The target was a glycosyltransferase family 2 protein from Streptococcus agalactiae, possibly a single domain of it. The site was a patch where a helix met a neighbouring strand and loops.

Target sequence: MSDKFSNKISVIVPLYNVEKYIINCISSLTNQTYQNIEIILIDDGSTDNSGRICKKLAQEDHRIIYLRKENGGVSSARNLGLQYATGSYIGFVDSDDYISKTMYENLLKRLLETNADIAETDFALIDNRFTKKRGKRYRKF

The starting binder was a 113-residue nanobody, numbered here sequentially rather than by an antibody scheme: QVQLVESGGGLVQPGRSLRLSCAASGYTFSNYAYAWYRQAPGKQRELVASIGTRGGTVYADSVKGRFTISRDNGKNTVYLQMNSLKPEDTAVYYCNVFGSDYWGQGTQVTVSS

Modelled complex:
Amino acid sequence: MSDKFSNKISVIVPLYNVEKYIINCISSLTNQTYQNIEIILIDDGSTDNSGRICKKLAQEDHRIIYLRKENGGVSSARNLGLQYATGSYIGFVDSDDYISKTMYENLLKRLLETNADIAETDFALIDNRFTKKRGKRYRKF
Amino acid sequence: QVQLVESGGGLVQPGRSLRLSCAASGYTFSNYAYAWYRQAPGKQRELVASIGTRGGTVYADSVKGRFTISRDNGKNTVYLQMNSLKPEDTAVYYCNVFGSDYWGQGTQVTVSS
């Protein structure tokens, strides 16, 4: 039995003034074929509607956690997200990006096939390489 | 079976302190983040403080510098130390597994002379 908690992916999404993009970003995460995820939205002190949008989305999907902090930059937001992550695997997604529907299913499958030692740490960074729609650039795991 | 039991509430005078406790059972306590929310009569439940699996904390602006959230993984307990209490802090305080539908029953805190 594969434990759903032992293979959980924590997706950390730092955000700052991204009201135009955040719905598309979060939708690409909630619509992942791999469902055992938590989505940790770290609002780095937004002054636009980003926070209000994120709070509403968190009410609609229990996998979404929203936290707000004073502005301190993307690294501080990522670090706060790590302090809240519960999954064995950590992914980072930029709030203005969109990921393919099967990205985490495929990435986790490859990690489990090729790197048994990942299970011996508190968490493993999962490379969130994804197909970017803008510029038609592709990144492989 | 996740269970959260709050304690430590009561009636206190302004300027005094209380310490709330939330005892958790039925799961691996250390794997989760926790939060304290409060609800005053006629108001929506609001986040007071949260604490991550690895100790990061977030506080509402109204309680920063006065309240401290902490956790003891050995006792499966989350705490809220409430200093310099004000009448505006009067509410039912709820423990929550952060990001979930698991809530305690609440403990009343009343700050009045």

All structures and changes in binding described here were computational predictions, not laboratory observations.

Initially, the binder's Ala33 in CDR1 lay against the target's helical Tyr84. In CDR2, Ser50, Gly56 and Val58 hydrogen-bonded to that tyrosine, while Thr53 and Arg54 bonded to target backbone from Leu82 to Ala85. Val58 also touched the target's Leu67 and Leu80, and Phe98 in CDR3 met its Ile65, Leu67 and Tyr84. Each mutant was built from, and compared with, the best design so far, called the baseline. Edits always refer to binder residues.

Introduced together, Ala33Thr and Thr53Asp were a large predicted setback for binding. The mutant could not be placed reliably on the target. Thr53 had bonded to the backbone of the target's Gln83 and Ala85, where carbonyl oxygens might repel an aspartate, but either edit could have been responsible.

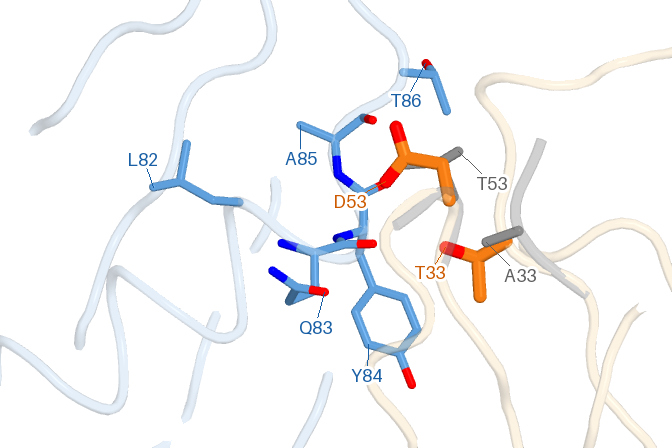
Thr53Asp and Ala33Thr laid onto the baseline pose near Gln83, Tyr84 and Ala85, with old side chains gray, new ones orange and target residues blue. Here and below, any dashes link polar atoms that lie close in one sampled model; the text follows the consensus of the predictions, so the two can differ.

With Gly52Ser, the binder was expected to hold the target more loosely than the baseline. Gly52 had only grazed the target's Gln83 and Tyr84, yet the serine left the binding geometry uncertain. Glycine may have been needed for its small size or its backbone freedom.

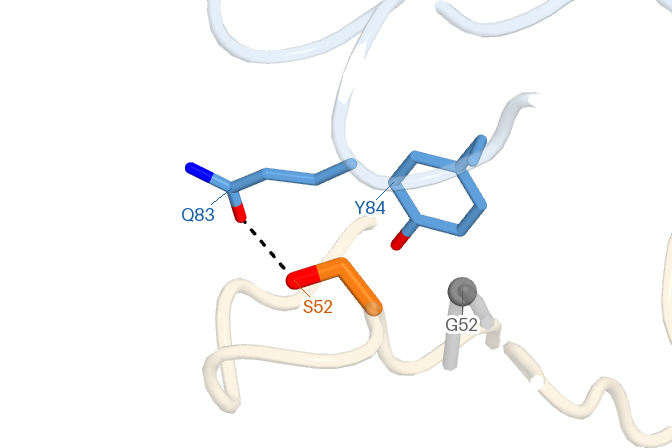
Gly52Ser beside the target's Gln83 and Tyr84.

By the model's reckoning, the Gly56Val mutant was a weaker binder. The glycine backbone had hydrogen-bonded to the target's Gln83 and Tyr84, and no dependable arrangement emerged with valine. A branched side chain was probably too bulky so close to the helix.

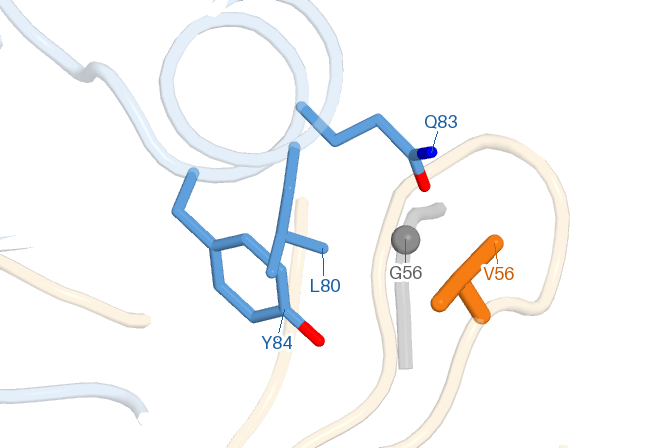
Gly56Val with the target's Leu80, Gln83 and Tyr84.

The mutant carrying Ile51Pro and Gly56Tyr was predicted to be much the weaker binder. Its position on the target was unresolved. Ile51 had hardly met the target's Tyr84, but proline could have distorted the strand entering CDR2, and tyrosine could have crowded position 56 as valine seemed to.

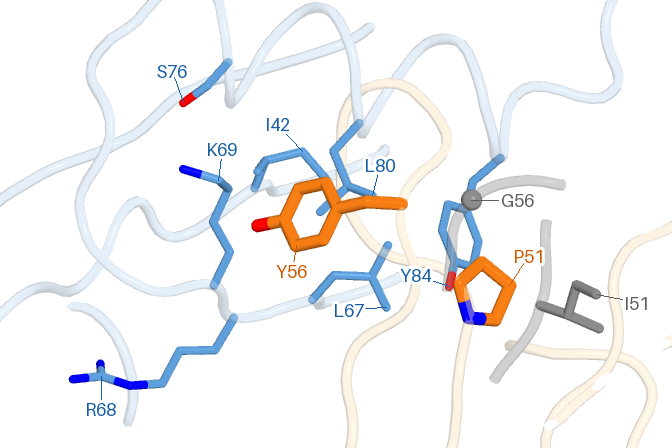
Gly56Tyr and Ile51Pro laid onto the baseline pose near the target's Leu67, Leu80 and Tyr84.

Together, Gly52Ser and Arg54Ser were a severe setback for modelled binding. No trustworthy complex resulted. Arg54 had bonded to the backbone of the target's Leu82 and Ala85 and leaned on Gln83 and Phe123. Serine lacked that reach and may have compounded the cost already seen with Gly52Ser.

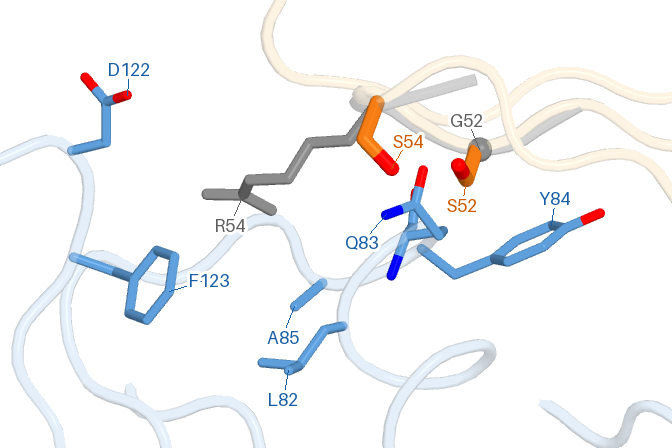
Arg54Ser and Gly52Ser laid onto the baseline pose near the target's Leu82, Gln83, Ala85 and Phe123.

Combining Ser50Pro with Gly55Ala gave a far looser binder in the prediction. It had no well-defined placement. Ser50 had engaged the target's Tyr84 through both backbone and side chain, whereas Gly55 had just brushed Gln83. Proline offers neither a hydroxyl nor an amide hydrogen, although the alanine may also have strained the turn.

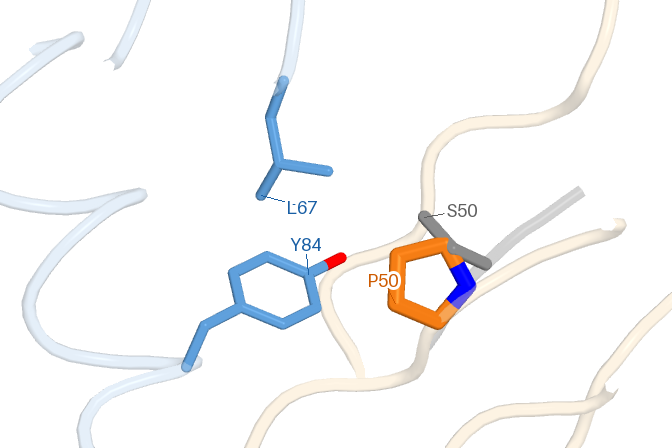
Ser50Pro with the target's Leu67 and Tyr84.

The model rated the Ala33Asn and Gly56Ala mutant a much stronger binder, and it became the baseline. Asn33 kept contact with the target's Tyr84 and added a hydrogen bond to its backbone, which alanine's methyl could not make. Ala56 still bonded to Tyr84 but now rested against Gln83 instead of bonding to it. Elsewhere, the binder's Val58 settled against Tyr84 and Asp101 against His62, while Thr53 lost its bond to Ala85. This comparison alone could not divide the credit.

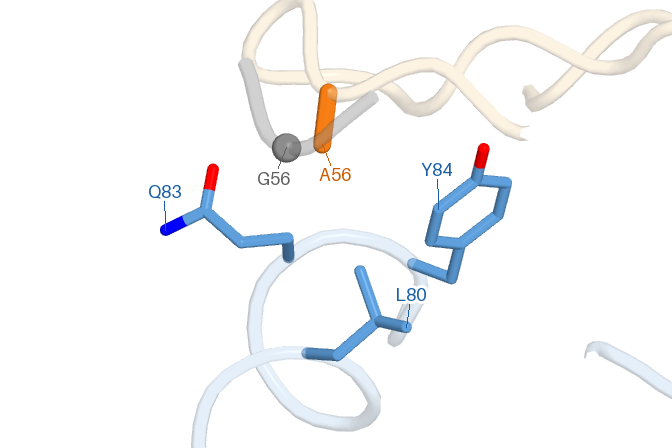
Gly56Ala with the target's Leu80, Gln83 and Tyr84.

The Arg54Gln mutant was computed to be neither stronger nor weaker, and the baseline stood. Arginine had bonded to the backbone of the target's Leu82 and lain along Gln83, while glutamine only skimmed both. The binder's Thr53 also lost its bond to Gln83. These contacts apparently contributed little.

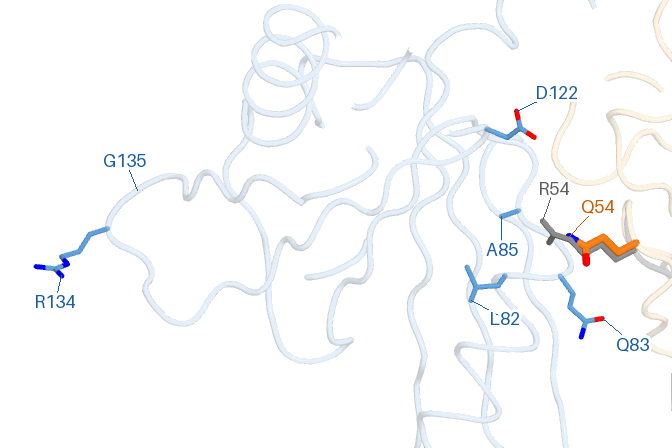
Arg54Gln with the target's Leu82, Gln83 and Ala85.

As a pair, Asn33Gln and Thr57Tyr were a major predicted setback. The model found no convincing fit. Glutamine's extra methylene could have carried the amide past the backbone of the target's Tyr84, which Asn33 had bonded to. Added bulk at position 57, previously in faint contact with Tyr84, was another possible cause.

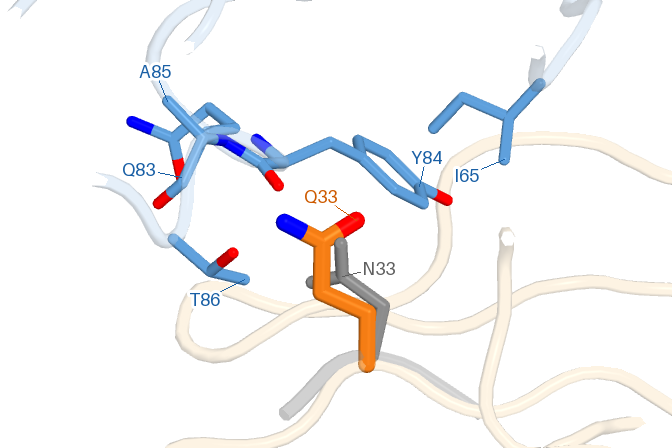
Asn33Gln laid onto the baseline pose near the target's Tyr84, Ala85 and Thr86.

Thr57Ile with Val58Ile yielded a binder expected to be looser than the baseline. Position 57 stayed marginal. Ile58 kept the target's Leu67 and Leu80 but lost valine's side-chain contact and backbone bond with Tyr84. The binder's Ala56 gained contact with Tyr84, and Thr53 lost its bond to Gln83. The larger residue at 58 may have nudged the backbone away, though neither edit was tested alone.

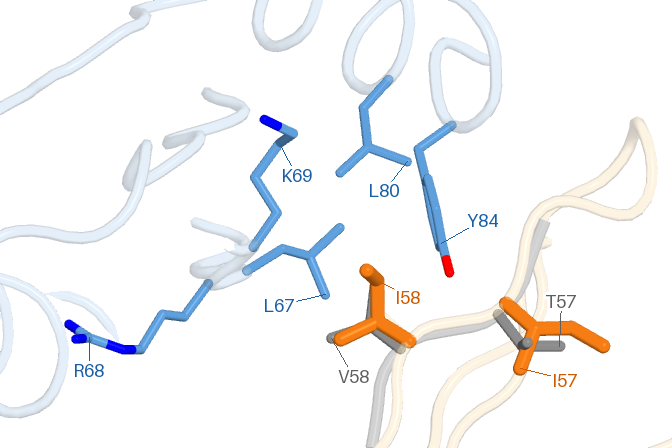
Val58Ile and Thr57Ile with the target's Leu67, Leu80 and Tyr84.

In the model's estimate, the Ser50Glu and Ser100Tyr mutant bound far more weakly. Its docking was uncertain. Ser100 had scarcely reached the target's His62, so the likelier problem was replacing the snug Ser50 beside Tyr84 with a long, charged side chain.

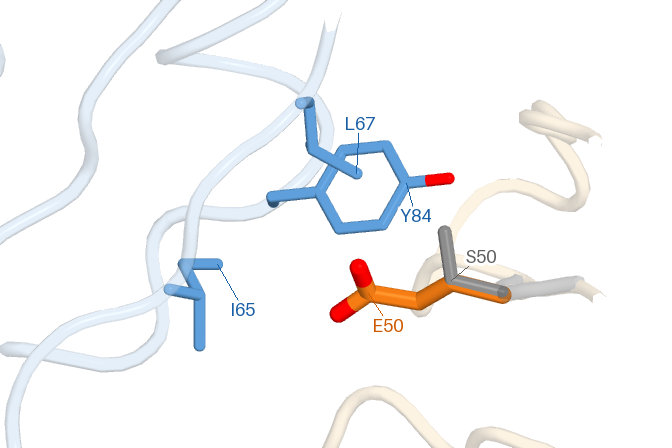
Ser50Glu laid onto the baseline pose near the target's Ile65, Leu67 and Tyr84.

Ser50Gln alone made a much weaker binder, according to the prediction. No reliable interface replaced serine's hydrogen bonds to the target's Tyr84. Glutamine is neutral and can also hydrogen-bond, so the loss pointed to a need for a short side chain.

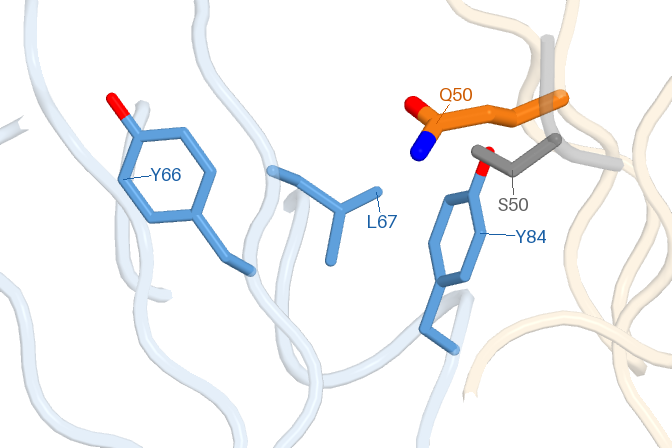
Ser50Gln with the target's Tyr66, Leu67 and Tyr84.

Introduced together, Ser50Gln and Ser100Ala were a large setback for computed binding. Again the complex was poorly defined. Ser50Gln had been enough to cause this, so little could be learned about removing a hydroxyl near the target's His62.

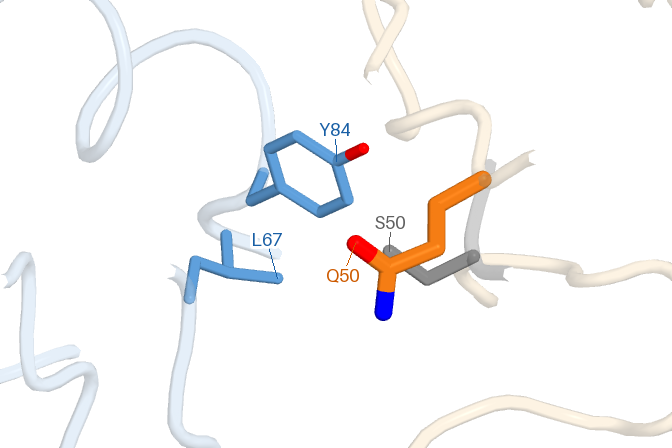
Ser50Gln with the target's Leu67 and Tyr84.

Phe98Leu produced a tighter predicted binder and was carried forward. Leucine kept contact with the target's Ile65 and Tyr84 but gave up Leu67, and the binder's Thr53 lost its bond to Gln83. Those losses did not explain the gain. A smaller, flexible hydrophobic side chain may simply have fitted better than the ring.

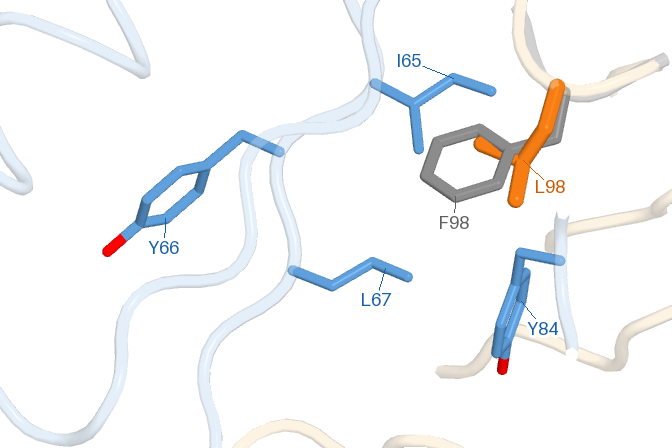
Phe98Leu with the target's Ile65, Leu67 and Tyr84.

By the model's reckoning, Gly52Ile bound far more weakly than the baseline. As with serine, no credible placement was found. The greater penalty for the greater bulk suggested that there was almost no room beside the target's Gln83 and Tyr84.

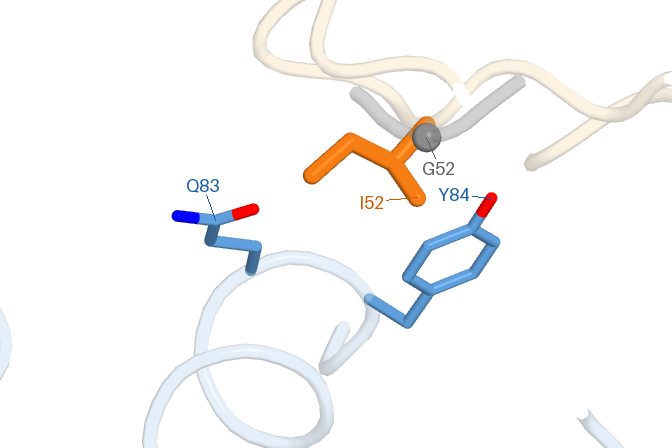
Gly52Ile beside the target's Gln83 and Tyr84.

The Ala56Gly mutant was predicted to be neither stronger nor weaker, so alanine stayed. The binder's Gly56, Thr53 and Arg54 regained backbone bonds to the target's Gln83. In exchange, Val58 lost side-chain contact with Leu80 and Tyr84, and Ser100 lost a backbone bond to His62. This even trade suggested that Asn33 had supplied most of the earlier paired gain.

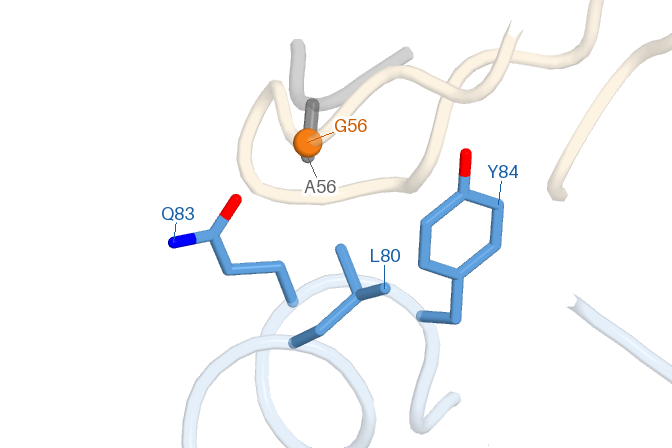
Ala56Gly with the target's Leu80, Gln83 and Tyr84.

Jointly, Tyr32Thr and Asp101Gly improved predicted binding, and both entered the baseline. Neither residue at position 32 touched the target steadily, and Gly101 kept only a trace of aspartate's contact with His62. However, the binder's Asn31 now lay against the target's Thr86 and bonded to its backbone. CDR1 may have shifted, but the two edits' contributions were not separated.

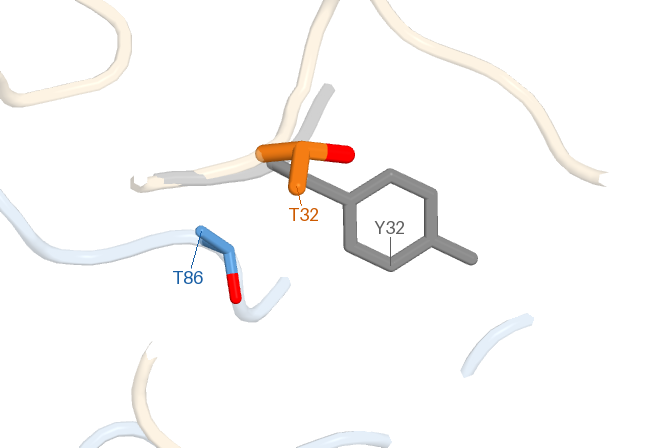
Tyr32Thr with the target's Thr86.

With Thr53Ile and Ala56Gly, the binder was expected to be about as tight as the baseline, which was retained. Thr53 had by then been only lightly engaged, whereas Ile53 touched the target's Thr86. Backbone bonds to Gln83 returned at binder positions 53, 54 and 56, and Arg54 reached Phe123. Val58 lost its side-chain contact with Tyr84 and Ser100 its bond to His62, largely repeating the trade seen with Ala56Gly alone.

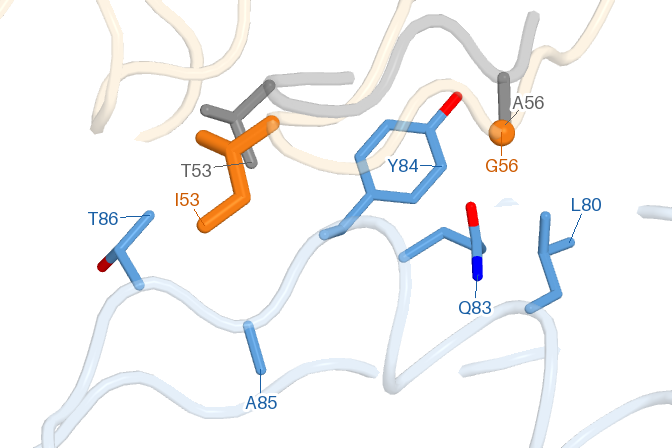
Ala56Gly and Thr53Ile with the target's Gln83, Tyr84 and Thr86.

The best design overall carried Tyr32Thr, Ala33Asn, Gly56Ala, Phe98Leu and Asp101Gly. It had a confidently modelled interface and was predicted to bind far better than the start.

Final sequence: QVQLVESGGGLVQPGRSLRLSCAASGYTFSNTNYAWYRQAPGKQRELVASIGTRGATVYADSVKGRFTISRDNGKNTVYLQMNSLKPEDTAVYYCNVLGSGYWGQGTQVTVSS

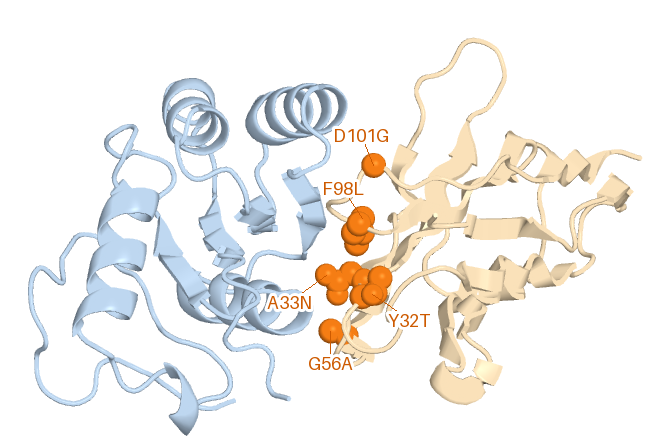
The whole final complex, with the target pale blue, the binder pale orange and side chains that differ from the start as orange spheres.

The predictions favored a binder that closely surrounded the target's Tyr84 with modest side chains. That meant asparagine at binder position 33 to reach the tyrosine's backbone, serine at 50 to hydrogen-bond with it, glycine at 52, and alanine or glycine at 56. Valine at 58 and leucine at 98 covered the hydrophobic surface formed with the target's Ile65, Leu67 and Leu80. At the edges, the binder's Asn31 and Ser100 bonded to the backbone of Thr86 and His62, while positions 53 and 54 tolerated isoleucine and glutamine respectively.

The predictions argued most clearly against a long side chain at 50, the side chains tried at 52, and anything as bulky as valine at 56. Proline at 50 or 51, aspartate at 53, threonine or glutamine at 33, and larger residues at 57 or 58 were also disfavored, though only as members of pairs. Extra bonds to the target's Gln83 brought no predicted advantage when they came with looser contact around Tyr84.